# Mutating a minibinder against a TusE/DsrC/DsvC family sulfur relay protein

The starting design is an 84-residue helical minibinder that rests its second and third helices against a sulfur relay protein from Maridesulfovibrio.

Target sequence: MAQVEYEGKTFEVDEDGFLLKFEDWAPEWVDYVKESEGIKEISEEHQKVLDFLQDYYKKNGIAPMVRILSKITGYKLKHIYELFPSGPGKGACKMAGLPKPTGCV

Starting binder sequence: SSFVSRAEFRRRQARARRVIRLLERFRRAGDLSGARAAQLEALLDDFREFLRDMRSAEPGEFTEEDMELLRELTDIAFEFLRRQ

Predicted structure:
């Protein structure tokens, strides 16, 4: 277990830098991941992906697989990588506060 | 039909395995740091996940749309490798 401090908040993360508990997700987490990914600003398209991911996770208890995320958002995979440089898993799911998409959690 | 042939399915699997080997070789060679290293690991994870899906499924469970996603992932990987 490791910790990240960002703008006065401390987040517990796993060995891959994912948030340990979805319940600890906060706007400062989005800002932290945005900065670490080099994303200039969170657009409406970013928000749409994050909303789909959080809704999926609340319903299913797991992060969606790459094939699933592309289908539920309706975005081409290339576009998801344009929005999130580390892609749907380590980029988008991480920012959404979901666990790593390897099916653990 | 929207389904892929068994031969095409196997060709796509083989190509994906070759891309994984290229990415793994790039990682071993690399002076990758920070965001670039994270992006490489993300690409490897995405390819490995897709291959797990293909191994556990019948070819008829994958559509041309699913194979287009794999093609897109392959293009992304080659763009990553070119960026140096």
């Amino acid at each position: 277990m490791a910790q990240v401090e960002y703008e006065g908040k401390t987040f517990e993360v796993d060995e891959d830098g994912f948030l340990l508990k979805f319940e600890d997700w906060a706007p400062e987490w989005v800002d932290y991941v945005k900065e670490s990914e080099g994303i200039k600003e969170i657009s409406e398209e970013h928000q749409k992906v994050l909303d789909f991911l959080q809704d999926y996770y609340k319903k299913n208890g797991i992060a969606p697989m790459v094939r699933i995320l592309s289908k539920i958002t309706g975005y081409k995979l290339k576009h998801i990588y344009e929005l999130f440089p580390s892609g749907p898993g380590k980029g988008a799911c991480k920012m959404a506060g979901l666990p790593k998409p390897t099916g653990c959690v | 039909s929207s389904f892929v042939s068994r031969a095409e399915f196997r060709r796509r699997q083989a190509r994906a395995r070759r891309v994984i080997r290229l990415l793994e070789r790039f990682r071993r060679a690399g002076d990758l740091s920070g965001a670039r290293a994270a992006q490489l690991e993300a690409l490897l994870d995405d390819f490995r996940e897709f291959l797990r899906d293909m191994r556990s499924a019948e070819p008829g469970e994958f559509t041309e749309e699913d194979m287009e996603l794999l093609r897109e992932l392959t293009d992304i990987a080659f763009e990553f490798l070119r960026r140096q």

The binder's Asp45, Asp53, Asp66 and Glu79 form salt bridges with the target's Lys90, Arg67, Lys71 and Lys78. Binder residues Leu43, Leu73 and Ile76 gather around target Tyr81, which also hydrogen-bonds to binder Asp46. All structures and binding effects here are computed estimates, untested by experiment.

## Glu49 to Lys, Asp53 to Glu, Glu72 to Arg

Q: Glu49 and Glu72 hydrogen-bond to the backbone of target Val66 and Leu77, respectively, and Asp53 pairs with target Arg67. What happens when two charges reverse and the third reaches farther?

A: The calculation strongly disfavors this design and finds no reliable pose. The new positive charges may clash with a surface rich in lysine and arginine.

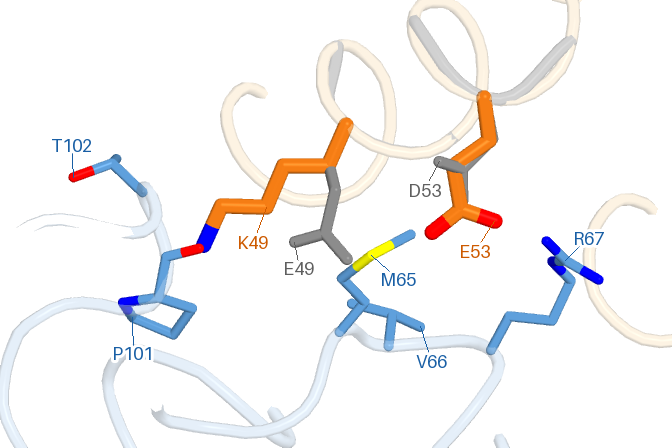
Glu49 to Lys and Asp53 to Glu, laid onto the earlier pose near target Met65, Val66 and Arg67, with old side chains gray, new ones orange and target residues blue. Throughout, dashed lines are the polar contacts of just the one model drawn; some don't hold up in repeat predictions, and the text doesn't count them.

## Asp53 to Pro, Leu69 to Ile, Glu72 to Asn

Q: Asp53 and Leu69 both contact target Arg67, while Glu72 meets target Leu77. How do these uncharged replacements fare?

A: Binding is predicted to weaken sharply, and the binder's placement becomes uncertain. Proline cannot form the salt bridge and may distort the second helix.

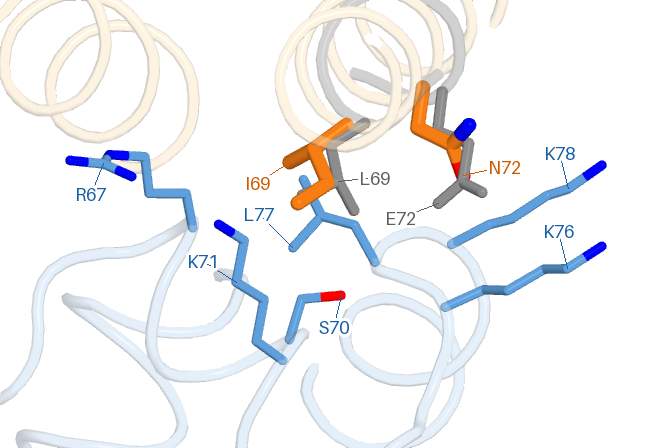
Leu69 to Ile and Glu72 to Asn near target Arg67, Ser70 and Leu77.

## Ala38 to Ser, Asp46 to Phe, Glu49 to Trp

Q: Ala38 has no steady target contact, Asp46 bonds to target Tyr81, and Glu49 lies against target Met65 and Val66. What do a serine and two aromatics do?

A: The modelled interface deteriorates severely, with no convincing pose. The rings probably demand more room and cannot accept the hydrogen bonds the acids did.

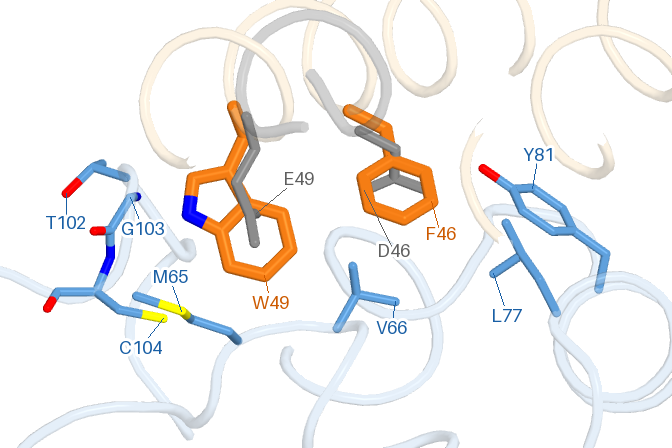
Glu49 to Trp and Asp46 to Phe near target Met65, Val66 and Tyr81.

## Glu41 to Phe, Glu49 to Arg, Glu72 to Asp

Q: Glu41 grazes target Lys90, while Glu49 and Glu72 bond to the target's backbone. What follows from changing all three?

A: The design is disfavored by the calculation. Phe41 makes no steady contact, and Arg49 and Asp72 only brush the target. Binder Glu68 gains a salt bridge to target Lys76, but Asp53 loses its own to target Arg67. Losing both backbone bonds may loosen the fit.

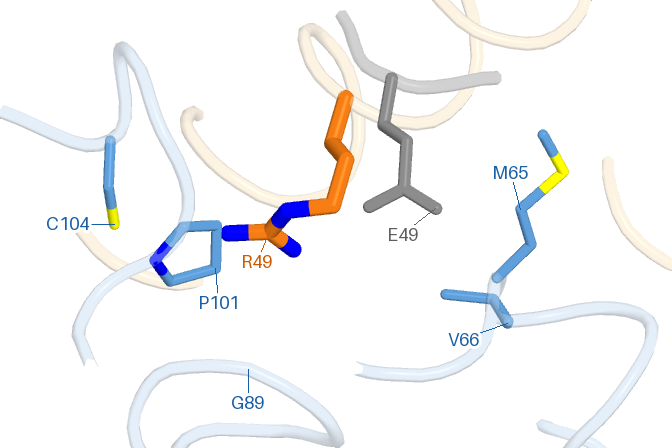
Glu49 to Arg with target Met65, Val66, Gly89, Pro101 and Cys104.

## Ala42 to Glu, Phe50 to Asn, Leu69 to Pro

Q: Ala42 sits against target Ser86 and Lys90, while Phe50 and Leu69 flank target Arg67. How does the interface respond?

A: Predicted binding weakens. Glu42 bonds to the backbone of target Gly89 and Lys90, but Asn50 leaves target Arg67, and the binder's Phe62 and Asp66 stop packing against it. That loss, perhaps aggravated by a proline in the third helix, seems to outweigh the gain.

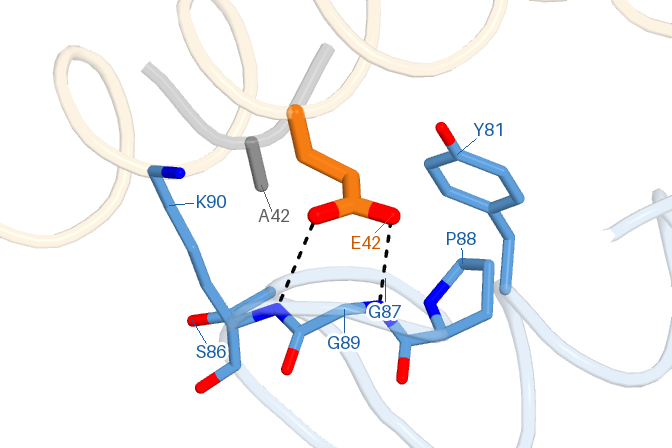
Ala42 to Glu beside target Tyr81, Gly89 and Lys90.

## Glu49 to Trp, Phe50 to Asp, Leu69 to Tyr

Q: Glu49 contacts target Met65 and Val66, and Phe50 and Leu69 lean on target Arg67. What if acid and aromatic trade places and position 69 gains a ring?

A: The calculation heavily disfavors the result and cannot place the binder with confidence. Crowding at 49 and 69 is one possible cause.

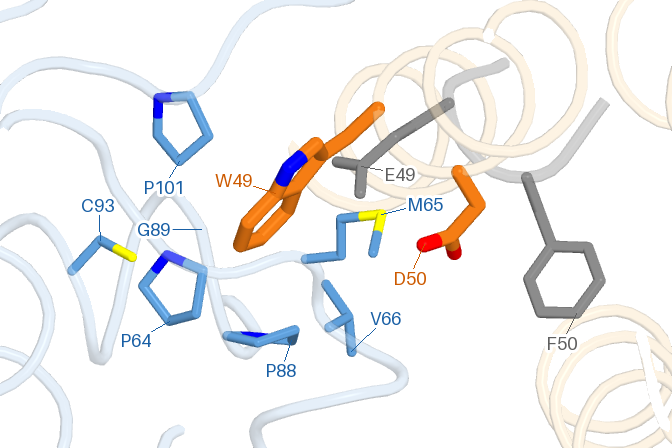
Glu49 to Trp and Phe50 to Asp near target Met65, Val66 and Pro88.

## Arg6 to Leu, Ala38 to Asn, Leu69 to Thr

Q: Arg6, in the first helix, and Ala38 have no steady target contacts, while Leu69 rests on target Arg67 and Ser70. What do these mutations bring?

A: Binding is predicted to strengthen, and all three carry forward in the best design so far. Leu6 and Asn38 still lack steady contacts, Thr69 lightly touches target Ser70 and Leu77, and binder Asp45 now packs against target Lys90. A smaller residue at 69 may ease the fit, but the contacts do not clearly explain the gain.

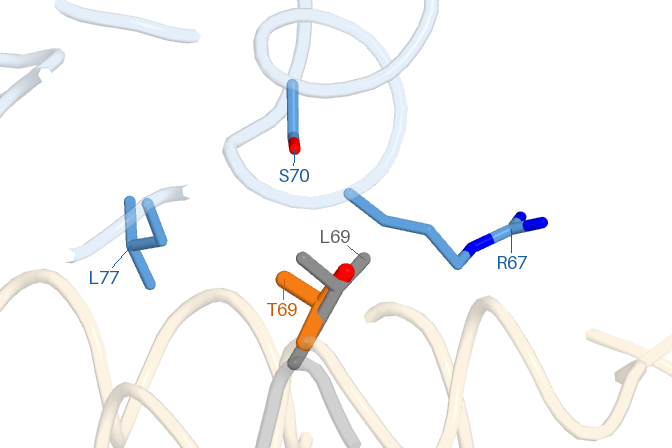
Leu69 to Thr among target Arg67, Ser70 and Leu77.

## Asp46 to Gln, Phe62 to Met, Glu72 to Asp

Q: Asp46 nestles by target Val66, Tyr81 and Pro88, the loop residue Phe62 touches target Arg67, and Glu72 reaches the target's backbone. How do fairly conservative swaps fare?

A: They are predicted to weaken binding greatly, leaving no dependable pose. The hydrogen bonds at 46 and 72 may require the original side-chain lengths.

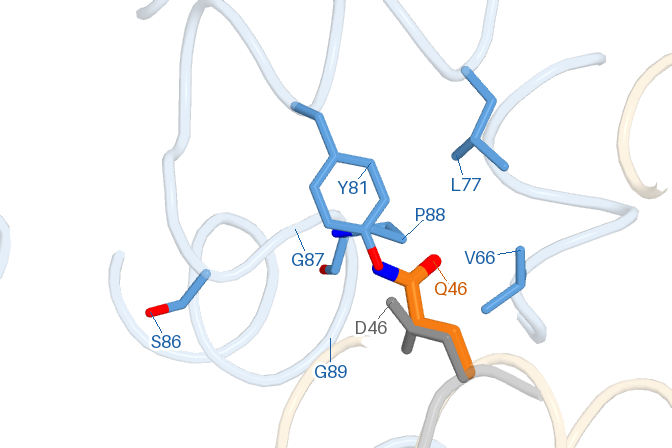
Asp46 to Gln, laid onto the earlier pose near target Val66, Tyr81 and Pro88.

## Gln39 to Ile, Glu41 to Trp, Arg52 to Gln

Q: Gln39 and Glu41 skim target Pro85 and Lys90, and Arg52 has no steady partner. What comes of altering these peripheral positions?

A: The modelled interface deteriorates badly. Ile39 still skims Pro85, Trp41 lies against Lys90, and Gln52 reaches target Cys104 and Val105. However, binder Asp45 loses its packing on target Lys90 and a salt bridge to target Lys100, possibly displaced by the tryptophan.

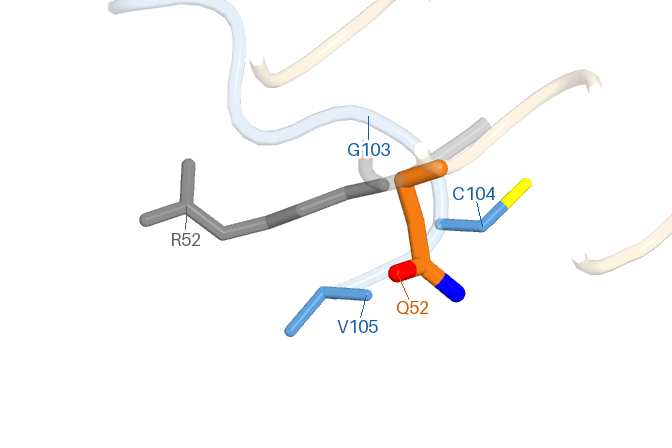
Arg52 to Gln beside target Gly103, Cys104 and Val105.

## Glu49 to Phe, Glu65 to Trp, Asp66 to Glu

Q: The binder's Glu49 bonds to the backbone of target Val66, its Glu65 grazes target Lys71, and its Asp66 bridges target Arg67 and Lys71. What do larger residues do?

A: The calculation disfavors them by a wide margin. Phe49 spreads onto target Pro64 and Gly103, and Trp65 onto target Ser70, Lys71 and Gly74. Yet the backbone bond disappears and Glu66 bridges only Lys71, suggesting that added surface cannot replace these polar links.

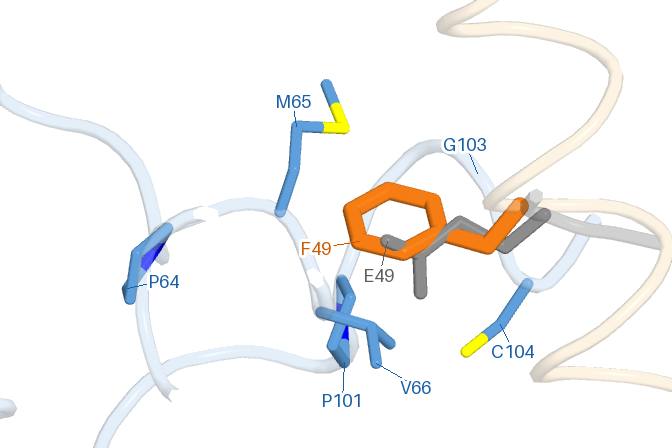
Glu49 to Phe near target Pro64, Met65, Val66 and Gly103.

## Leu43 to Thr, Asp46 to Glu, Leu73 to His

Q: All three original residues meet target Tyr81, and Leu73 also touches target Leu77. What happens with more polar packing partners and a longer acid?

A: Predicted binding falls steeply, and no clear pose emerges. The tyrosine probably needs nonpolar cover and a precisely placed hydrogen-bond acceptor.

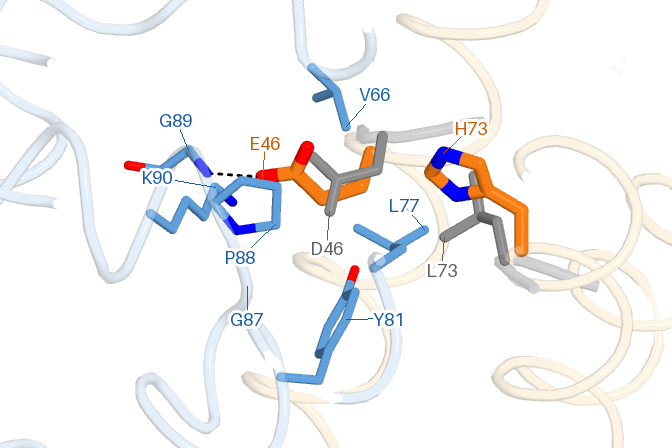
Asp46 to Glu and Leu73 to His around target Val66, Leu77 and Tyr81.

## Ala42 to Lys, Asp46 to Tyr, Glu79 to Trp

Q: Ala42 adjoins target Lys90, Asp46 bonds to target Tyr81, and Glu79 has no steady contact in the best design so far. How is this combination judged?

A: It is strongly disfavored by the calculation, with no trustworthy pose. Lys42 may repel target Lys90, and Tyr46 may overfill the aspartate's space.

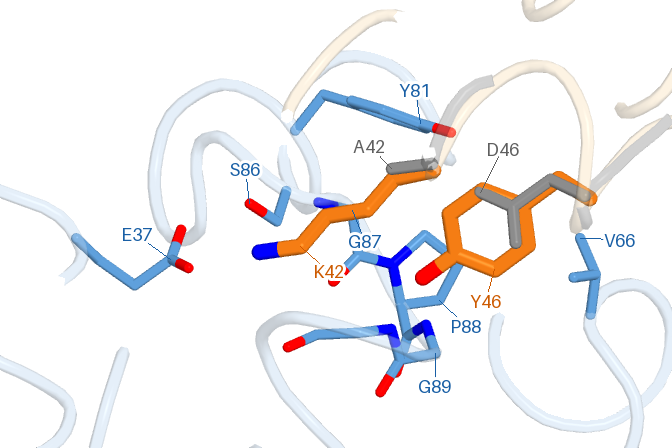
Asp46 to Tyr and Ala42 to Lys, laid onto the earlier pose near target Tyr81, Pro88 and Lys90.

## Glu49 to Asn, Arg52 to Met, Ile76 to Val

Q: Glu49 bonds to the backbone of target Val66, Arg52 lacks steady contacts, and Ile76 touches target Leu77, Lys78 and Tyr81. What do shorter side chains do?

A: The modelled interface improves, and all three mutations join the best design so far. Asn49 bonds to the backbone of both target Val66 and Pro101, plausibly because an amide can donate as well as accept. Met52 has no steady partner, Val76 keeps target Lys78 and Tyr81, and binder Glu72 gains a bond to that lysine's backbone. No single mutation can take the credit.

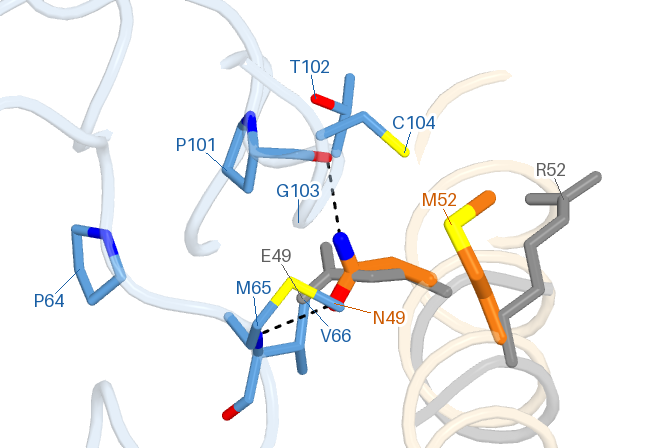
Glu49 to Asn and Arg52 to Met near target Met65, Val66 and Pro101.

## Gln39 to Arg, Ala42 to Asp, Glu72 to Asp

Q: Gln39 brushes target Pro85, Ala42 meets target Ser86 and Lys90, and Glu72 bonds to the backbone of target Leu77 and Lys78. How do these charged replacements fare?

A: They are predicted to weaken binding. Arg39 bonds to the backbone of target Tyr81 and Pro85, and Asp42 to that of target Gly89 and Lys90. Meanwhile Asp72, probably too short, loses both backbone bonds, and binder Asp45 loses its bridge to target Lys90.

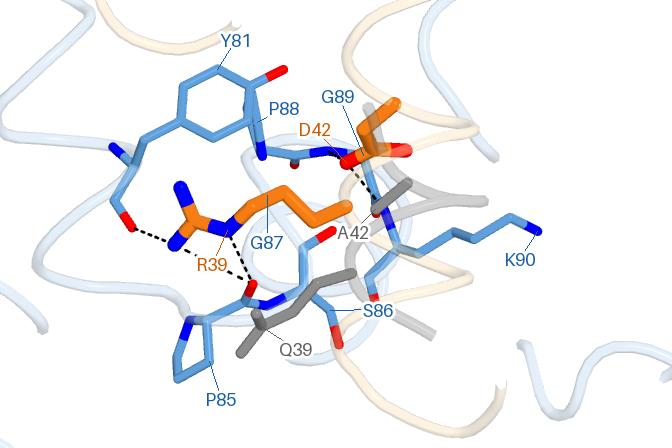
Ala42 to Asp and Gln39 to Arg near target Tyr81, Pro85, Gly89 and Lys90.

## Gln39 to Arg, Ala42 to Asp, Asn49 to Glu

Q: Gln39 and Ala42 border the target's Pro85 and Ser86, and Asn49 links the backbone of target Val66 and Pro101. What if the same two mutations accompany a return to Glu49?

A: The modelled interface deteriorates greatly. Arg39 and Asp42 form their bonds again, but Glu49 misses target Pro101, binder Asp45 loses its bridge to target Lys100, and binder Asp46 leaves target Pro88. The new bonds may pull the second helix out of position.

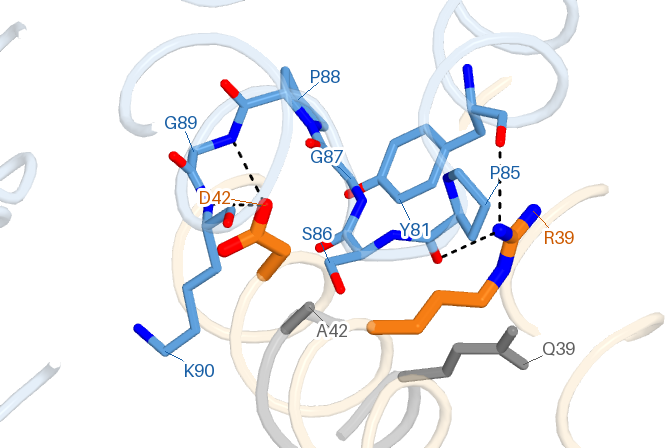
Ala42 to Asp and Gln39 to Arg with target Tyr81, Pro85, Pro88 and Lys90.

## Ala35 to Val, Gln39 to Arg, Asn49 to Glu

Q: Ala35 has no steady contact, Gln39 grazes target Pro85, and Asn49 makes two bonds to the target's backbone. What happens with Ala42 left in place?

A: The calculation disfavors this design, though less than the previous one. Val35 makes no steady contact, and Arg39 bonds to the backbone of target Pro85. Glu49 again lacks the bond to target Pro101, which may account for part of the loss.

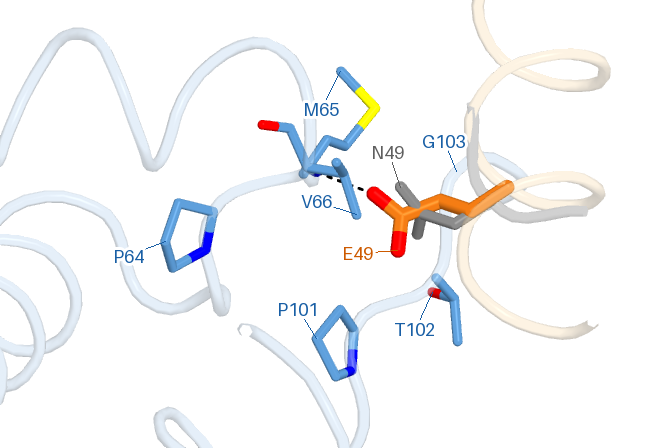
Asn49 to Glu near target Met65, Val66 and Pro101.

## Phe50 to Glu, Phe62 to Trp, Val76 to Met

Q: Both phenylalanines press on target Arg67, and Val76 on target Lys78 and Tyr81. What do an acid and two larger residues achieve?

A: Weaker binding is predicted. Glu50 forms a salt bridge with Arg67, Trp62 stays against it, and Met76 adds target Leu77. However, binder Ala42 and Asp45 lose their hold on target Lys90, suggesting a costly shift of the binder.

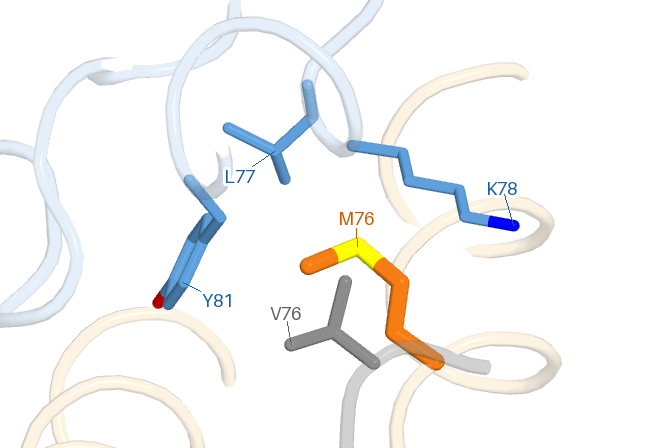
Val76 to Met against target Leu77, Lys78 and Tyr81.

## Asn49 to Ser, Thr69 to Phe, Glu72 to Leu

Q: Asn49 and Glu72 each bond twice to the target's backbone, and Thr69 now rests on target Leu77. How do a serine and two nonpolar residues fare?

A: Predicted binding drops sharply, and the pose is unresolved. Leucine's side chain cannot hydrogen-bond, serine may fall short, and phenylalanine may crowd the interface.

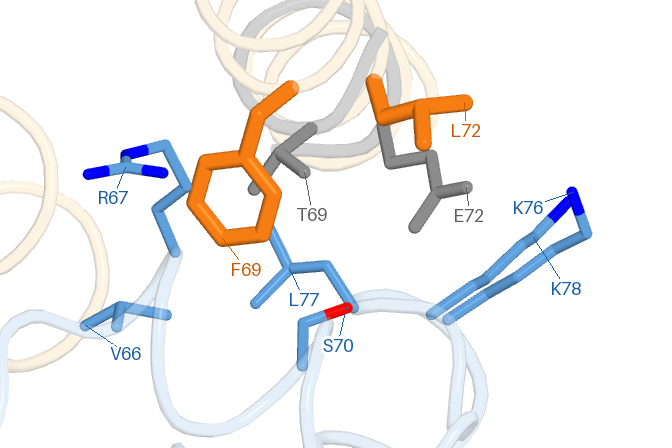
Thr69 to Phe and Glu72 to Leu near target Ser70, Leu77 and Lys78.

## What this target wants from a binder

The best design overall combines Arg6 to Leu, Ala38 to Asn, Glu49 to Asn, Arg52 to Met, Leu69 to Thr and Ile76 to Val. The calculation strongly favors it over the start and models its interface confidently.

Final binder sequence: SSFVSLAEFRRRQARARRVIRLLERFRRAGDLSGARANQLEALLDDFRNFLMDMRSAEPGEFTEEDMETLRELTDVAFEFLRRQ

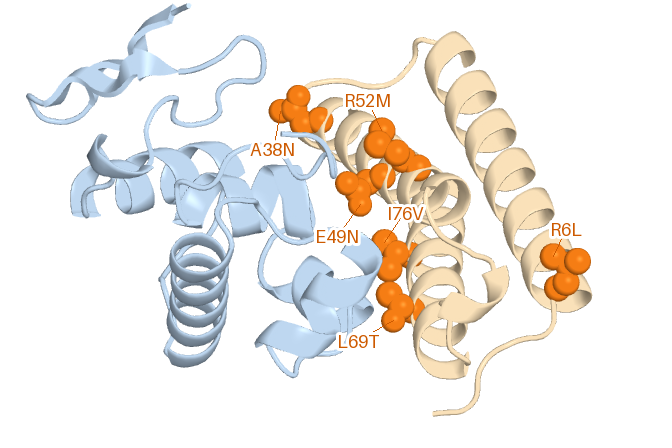
The final complex, with the target pale blue, the binder pale orange and side chains that differ from the start as orange spheres.

Because mutations came in groups, lessons about single positions are inferences. The predictions favor acids facing the target's positive charges: binder Asp45 at Lys90 and Lys100, Asp53 at Arg67, Asp66 at Arg67 and Lys71, and Glu79 at Lys78. They also favor hydrogen-bonding side chains of the right reach, with binder Asp46 at target Tyr81, and Asn49 and Glu72 at the target's backbone.

Packing is best modelled with binder Leu43, Leu73 and Val76 around target Tyr81, Phe50 and Phe62 against target Arg67, and small residues at 42 and 69. The predictions argue against replacing Asp46 or Glu72, even with another acid, and against aromatics at 46, 49 or 69, positive charge at 49, helical prolines, and new contacts that displace existing polar links.